# Mutating a nanobody against a Chloroflexota archease domain protein

The target is an archease domain-containing protein from Chloroflexota.

Target sequence: MAYTGLVNDAPFEEVEHTADWALRARGGDLASLMVNAARGMLSLMQVVPAPGPRRWTSLTLQAGDPAALLVRWLEELLFRMETRGVAFTDFHVALPDSQTLQATVEETGIASMGHGIKAVTYHGLQVESTPAGVQATIVFDV

Starting nanobody (both chains numbered sequentially): QVQLQESGGGLVQAGGSLRLSCAASGSISIPESMGWYRQAPGKQREFVAISFPDYDILAGSVKGRFTISRDNAKNTVYLQMNSLEPEDTAVYYCNVNVKSKQYWGQGTQVTVSA

Here is the predicted structure of the unmutated complex.
């Protein structure tokens, strides 16, 4: 039987992995992919934002290609979670080119988190074209 | 130390326009970003627009109605607000990031009457 499956447009989904976690993220463009990957990562970690004050912060990141940029993006969010004790409740992202990410993100405290992530890996990572835009499967070291 | 001066707020009828400005002084460094956030009574501060050196981002709720621009010679950012709606009523705050420090203005009131 030839390929007859449905196009999956879900913004993210967990992918079964033996020892680590994997996330498949999708977007209509790279900026949407970056946001959906961030939201998917937080969902896997079971992060619950605390009630209370929220603050906006901005950032600019650079990397050699879109896959490297995706890793850099997710690693920056993990770094802020660890060093600032924050969760993220909103994201506004633009990519002026395939090597630059600019964003403003809304930070708040963390009420709870089910699981930590040690690192974002490059294992098998490619940003792939799809009929609906782009996707990537990200493997996390937990 | 960076100091921010906001101006341009006021009262306007629905469908009207306002232009906000925010001048940054006290630093010789070019800001990494300059932008606008707003806070309605009883709500959290929300993103409106931000200008980076190479790109601008606007919130979905204001895209097509608001534009952001900056004058780098004056270290000033502008928010042109057109087709204003009562839901745009808020205190608008300038935010500037310089050398990884963020600075906030004192806010300017925008009130849109039906």
């Amino acid at each position: 039987m030839a390929y007859t499956g449905l196009v999956n447009d879900a913004p993210f989904e967990e992918v079964e992995h033996t020892a680590d976690w994997a996330l498949r993220a999708r977007g209509g463009d790279l900026a949407s992919l970056m946001v959906n990957a961030a939201r998917g990562m937080l969902s896997l970690m079971q992060v619950v934002p605390a009630p209370g004050p929220r603050r906006w912060t901005s950032l600019t990141l650079q990397a050699g290609d879109p896959a490297a940029l995706l890793v850099r993006w997710l690693e920056e969010l993990l770094f802020r979670m660890e060093t600032r004790g924050v969760a993220f409740t909103d994201f506004h992202v633009a990519l002026p080119d395939s090597q630059t990410l600019q964003a403003t993100v809304e930070e708040t405290g963390i009420a709870s988190m089910g699981h930590g992530i040690k690192a974002v890996t490059y294992h098998g990572l490619q940003v792939e074209s799809t009929p609906a835009g782009v996707q990537a499967t990200i493997v996390f070291d937990v | 130390q960076v100091q921010l001066q906001e101006s341009g707020g006021g009262l306007v009828q629905a469908g009207g326009s306002l232009r906000l400005s925010c001048a940054a002084s006290g630093s010789i460094s070019i800001p990494e970003s300059m932008g606008w956030y707003r806070q309605a009574p009883g709500k959290q501060r929300e993103f409106v627009a931000i200008s980076f050196p190479d790109y601008d981002i606007l919130a979905g709720s204001v895209k097509g109605r608001f534009t952001i621009s900056r004058d780098n010679a004056k270290n000033t950012v502008y928010l042109q607000m057109n087709s204003l709606e009562p839901e745009d009523t808020a205190v608008y705050y300038c935010n500037v990031n310089v050398k990884s420090k963020q600075y906030w203005g004192q806010g300017t009131q925008v009130t849109v009457s039906a």

All structures here, and all verdicts on whether binding rises, falls or holds, come from computation rather than measurement.

## CDR2 against the target's strands

The first mutant combines p.Ile50Tyr and p.Pro53Gln. The binder's Ile50 rests against target Thr104, while Pro53 only grazes target Gln102. Predicted binding is weaker than for the starting design, our running best. The model cannot place this mutant reliably, so its contacts are unknown. Tyrosine may be too bulky, but either mutation could be responsible.

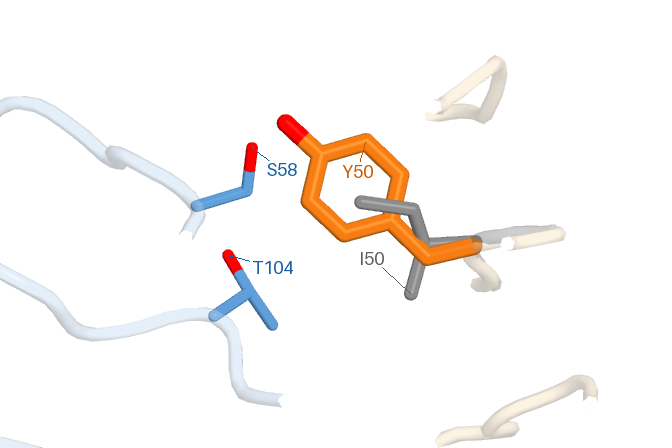
p.Ile50Tyr overlaid on the earlier pose near target Ser58 and Thr104, with the old side chain gray, the new one orange and target residues blue. In every panel, a dashed line is a polar contact in that particular model; the text goes by what most predictions agree on, which may be fewer bonds.

Next come p.Tyr55Phe and p.Ile57Leu together. Tyr55 lies against target Ala94 and Pro96, and Ile57 against target His92 and Ala94. This is a poorer predicted binder, with no dependable binding geometry. Both swaps are conservative, and the lost hydroxyl cannot be separated from the shifted branch point as a cause.

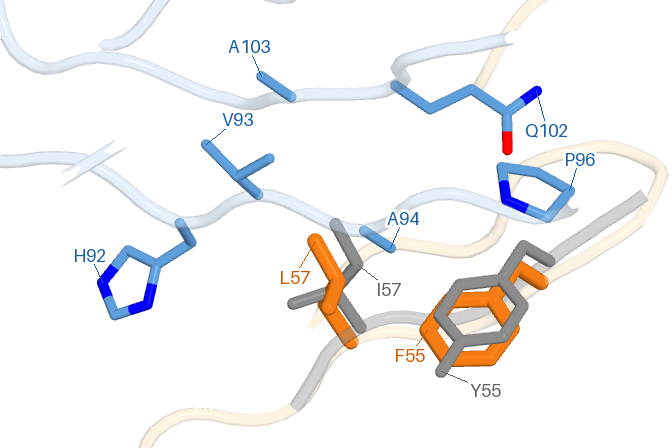
p.Tyr55Phe and p.Ile57Leu beside target His92, Ala94, Pro96 and Gln102.

On its own, p.Ile50Val shortens the side chain touching target Thr104 by one carbon. The mutant is expected to be a weaker binder, and its placement is uncertain. Isoleucine's extra reach may be needed to fill the space.

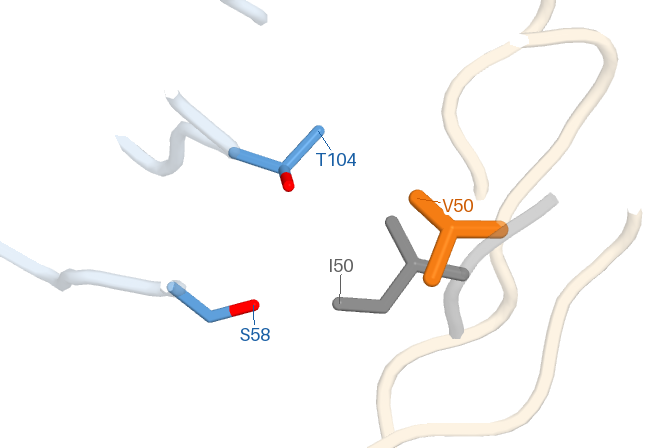
p.Ile50Val with target Ser58 and Thr104.

With p.Tyr55Lys, the ring covering target Ala94 and Pro96 becomes a flexible, charged chain. Predicted binding is weaker, and no convincing complex emerges. Lysine's charge may be poorly accommodated by this largely nonpolar patch.

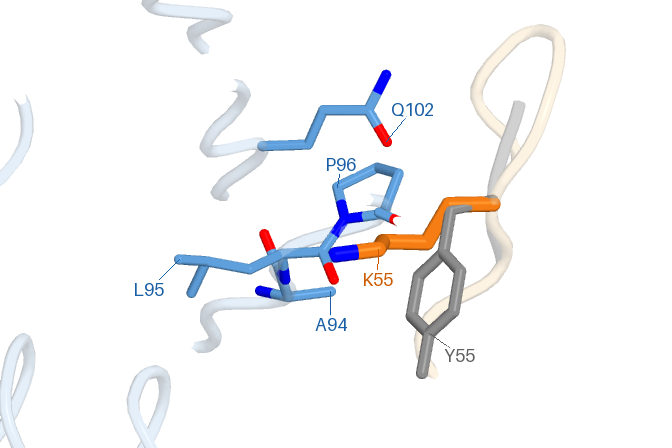
p.Tyr55Lys overlaid on the earlier pose near target Ala94, Pro96 and Gln102.

## Around target Ser58 and Trp56

In CDR1, p.Ser33Lys replaces a serine that hydrogen-bonds to target Ser58. The result is a poorer predicted binder whose orientation is unresolved. Lysine can donate hydrogen bonds, but is probably too long to stand in for serine here.

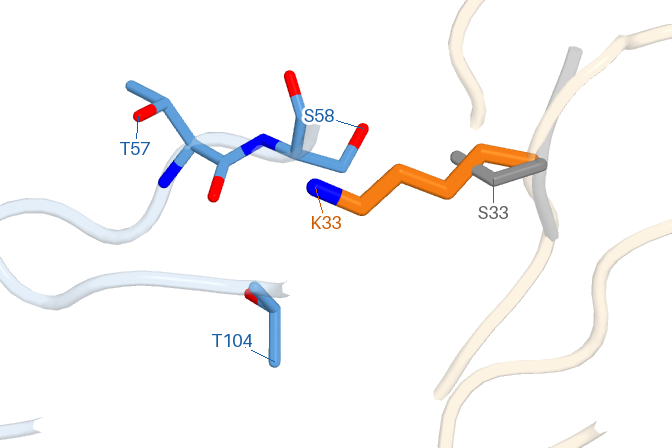
p.Ser33Lys overlaid on the earlier pose near target Thr57, Ser58 and Thr104.

The mutation p.Phe52Thr removes a CDR2 ring that spans target Ser58, Gln102 and Ala103. This mutant is expected to be a weaker binder, and it finds no trustworthy pose. Threonine likely covers too little of the two strands.

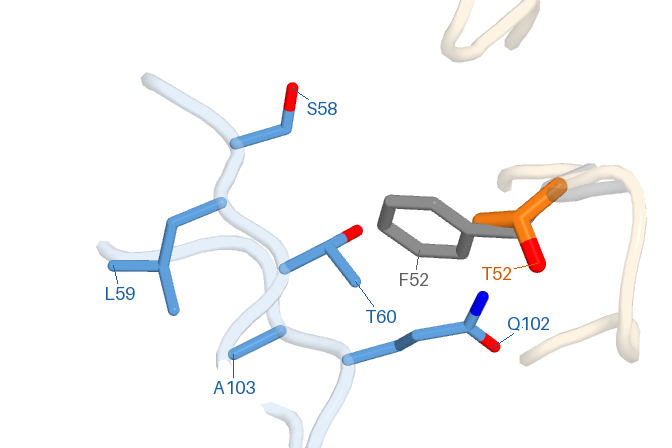
p.Phe52Thr overlaid on the earlier pose near target Ser58, Gln102 and Ala103.

CDR3's Asn97 also hydrogen-bonds to target Ser58, and p.Asn97Val makes it nonpolar. Predicted binding comes out weaker, with the docking in doubt. Valine's side chain cannot form that bond, which may leave the target's hydroxyl short of a partner.

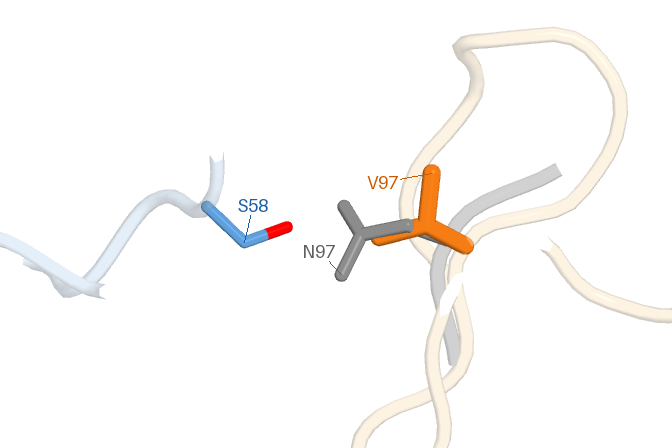
p.Asn97Val overlaid on the earlier pose beside target Ser58.

Further along CDR3, p.Gln102Asp alters a glutamine that hydrogen-bonds to the backbone of target Trp56. This is a far better predicted binder and becomes the running best. Asp102 sits against target Thr57, and the binder's framework Trp104 now contacts target Trp56. The shorter side chain may let CDR3 settle closer to the strand, bringing the tryptophans together.

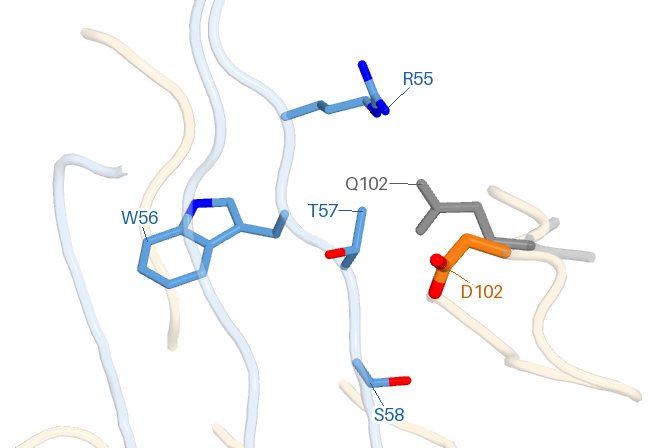
p.Gln102Asp with target Arg55, Trp56, Thr57 and Ser58.

## CDR1 and CDR2 across the sheet

On the Asp102 background, p.Glu32Leu is paired with p.Ile50Val. Glu32 brushes target Thr60, and Ile50 now has only light contact with target Ser58 and Thr104. Predicted binding is much weaker, and the complex cannot be modelled with confidence. Valine was already unfavorable alone, so this says little about Leu32.

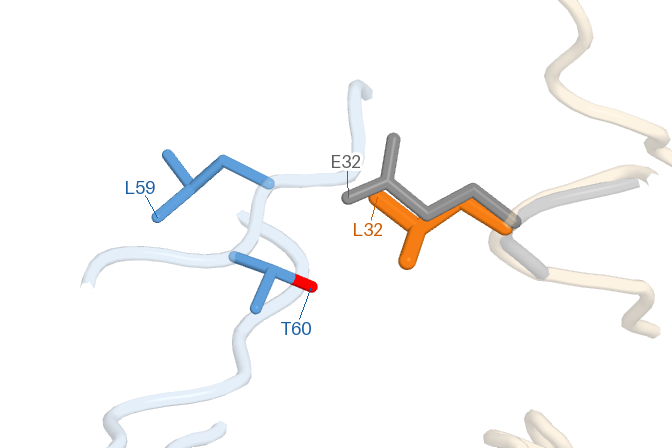
p.Glu32Leu overlaid on the earlier pose near target Leu59 and Thr60.

The same background receives p.Phe52Thr, where the ring now leans on target Gln102 and Ala103. The mutant is a far poorer predicted binder, without a well-defined pose. Seeing this in two backgrounds supports the idea that the ring's broad surface matters.

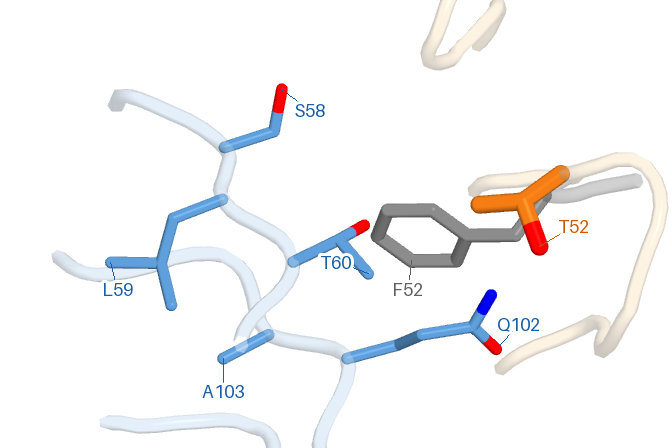
p.Phe52Thr overlaid on the earlier pose beside target Ser58, Gln102 and Ala103.

Another mutant, p.Ser33Trp, puts an indole in place of the hydroxyl bonded to target Ser58. It is expected to be a much weaker binder, and where it would sit is unclear. Lysine and tryptophan differ chemically but are both large, suggesting that position 33 has little room.

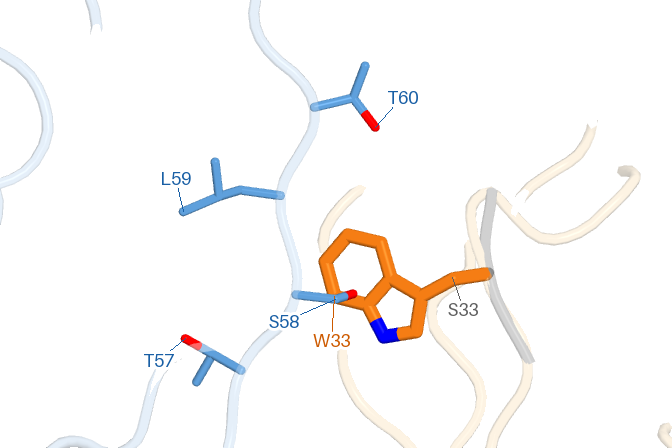
p.Ser33Trp overlaid on the earlier pose near target Thr57, Ser58 and Thr60.

In CDR2, p.Pro53Thr exchanges the proline that skims target Gln102. Predicted binding is much stronger, so Thr53 joins Asp102 in the running best. Threonine still only grazes target Gln102, but the neighboring Phe52 picks up contact with target Ala94. Releasing proline's backbone constraint may let the loop seat better, though the contacts hardly explain so large a gain.

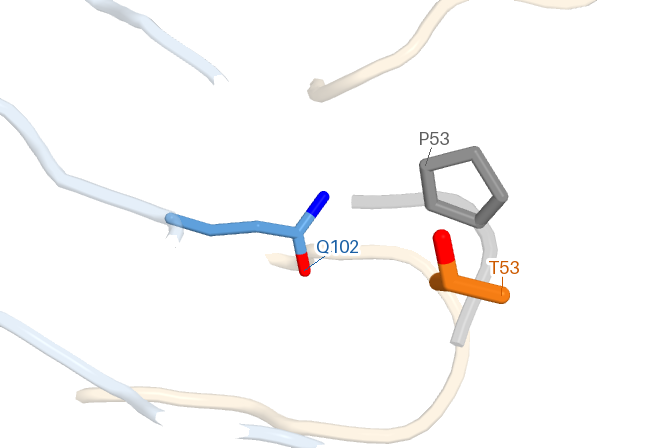
p.Pro53Thr next to target Gln102.

## CDR3 along the strand

The mutation p.Asp102Pro acts on an aspartate that, in the running best, rests on target Thr57 and hydrogen-bonds to both that residue and the backbone of target Ser58. This makes a far poorer predicted binder, with no credible docked arrangement. Proline has neither a polar side chain nor a backbone NH, so it probably forfeits these bonds and may distort the loop.

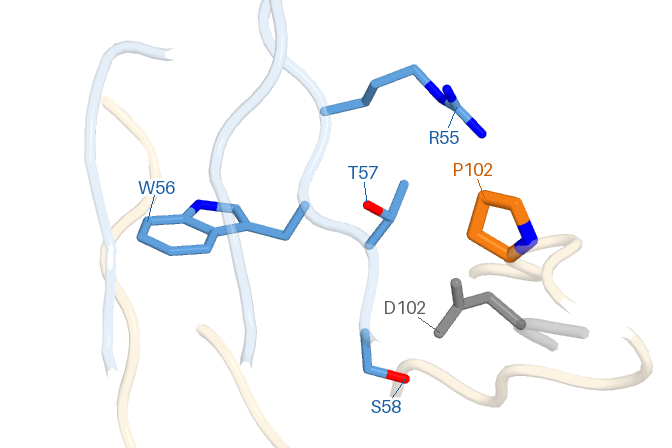
p.Asp102Pro with target Trp56, Thr57 and Ser58.

## The CDR2 tip near target Pro96

Here p.Asp54Leu accompanies p.Tyr55Ser. Asp54 has no persistent target contact, and Tyr55 at this stage lies on target Ala94. The pair is expected to be a stronger binder, and both mutations enter the running best. Leu54 meets target Pro96, while Ser55 hydrogen-bonds to target Gln102 through both backbone and side chain.

Nearby, the binder's Phe52 shifts from target Ala94 to Ser58, and Ser33 gains a hydrogen bond to that serine. Asn97 trades its packing and backbone bond at target Ser58 for a bond to the side chain. A small polar residue at 55 may let the tip approach the target's glutamine, although this mutant alone cannot apportion the credit.

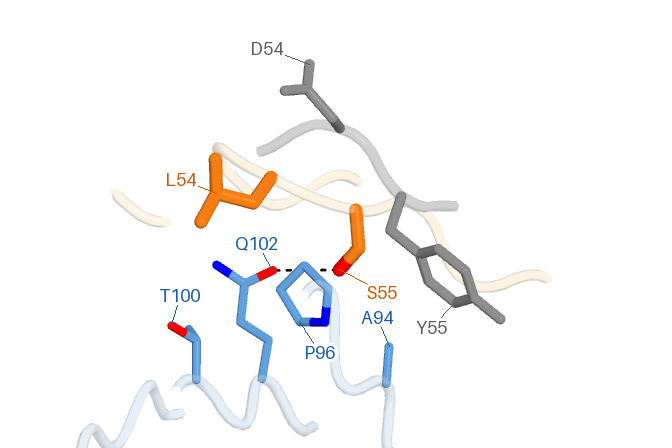
p.Asp54Leu and p.Tyr55Ser with target Ala94, Pro96, Thr100 and Gln102.

The reversion p.Leu54Asp takes away the leucine touching target Pro96 while keeping Ser55. Predicted binding is essentially unchanged, and the running best keeps Leu54. Aspartate also contacts target Pro96, although a hydrogen bond from binder Thr53 to target Gln102 disappears. Position 54 evidently need not be hydrophobic, which points to Ser55 as the main source of the preceding gain.

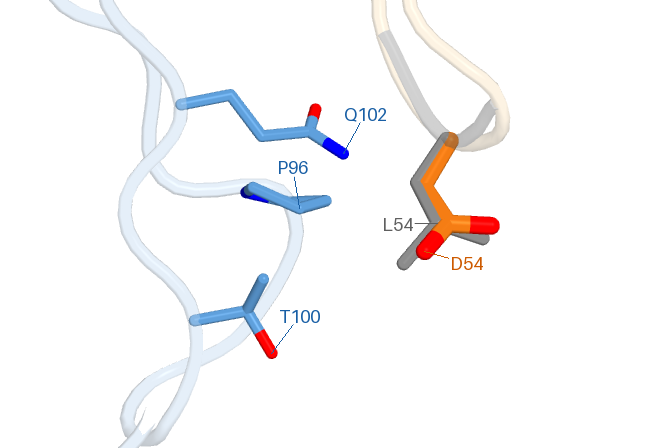
p.Leu54Asp with target Pro96, Thr100 and Gln102.

## What the target wants from a binder

The overall best carries p.Pro53Thr, p.Asp54Leu, p.Tyr55Ser and p.Gln102Asp. It is a far better predicted binder than the start, with a confidently modelled interface.

Final sequence: QVQLQESGGGLVQAGGSLRLSCAASGSISIPESMGWYRQAPGKQREFVAISFTLSDILAGSVKGRFTISRDNAKNTVYLQMNSLEPEDTAVYYCNVNVKSKDYWGQGTQVTVSA

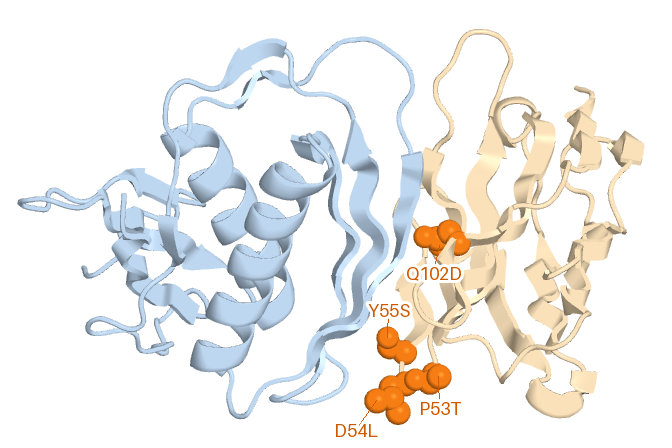
The final complex, with the target pale blue, the binder pale orange and side chains that differ from the start as orange spheres.

The predictions favor a binder that covers the target's strands with nonpolar side chains and meets their polar groups with short ones. The binder's framework Tyr37, Phe47 and Trp104 surround target Trp56, which also hydrogen-bonds to the backbone of binder Arg45. Binder Tyr37 bonds to target Thr104, and Gln44 reaches the target loop at Gly52 and Arg54. None of these framework residues was mutated, so their roles rest on the model alone.

For packing, the predictions favor binder Ile50 on target Thr104 and Phe52 across target Ser58, Gln102 and Ala103. Binder Ile57 covers target His92 to Ala94, though it was never changed in isolation. The preferred polar residues are binder Ser33 and Asn97 at target Ser58, Thr53 and Ser55 at target Gln102, and Asp102 at target Thr57. Binder position 54 accepts leucine or aspartate.

The binder changes that the predictions argue against are large side chains at 33, smaller ones at 50 or 52, lysine at 55, valine at 97 and proline at 102.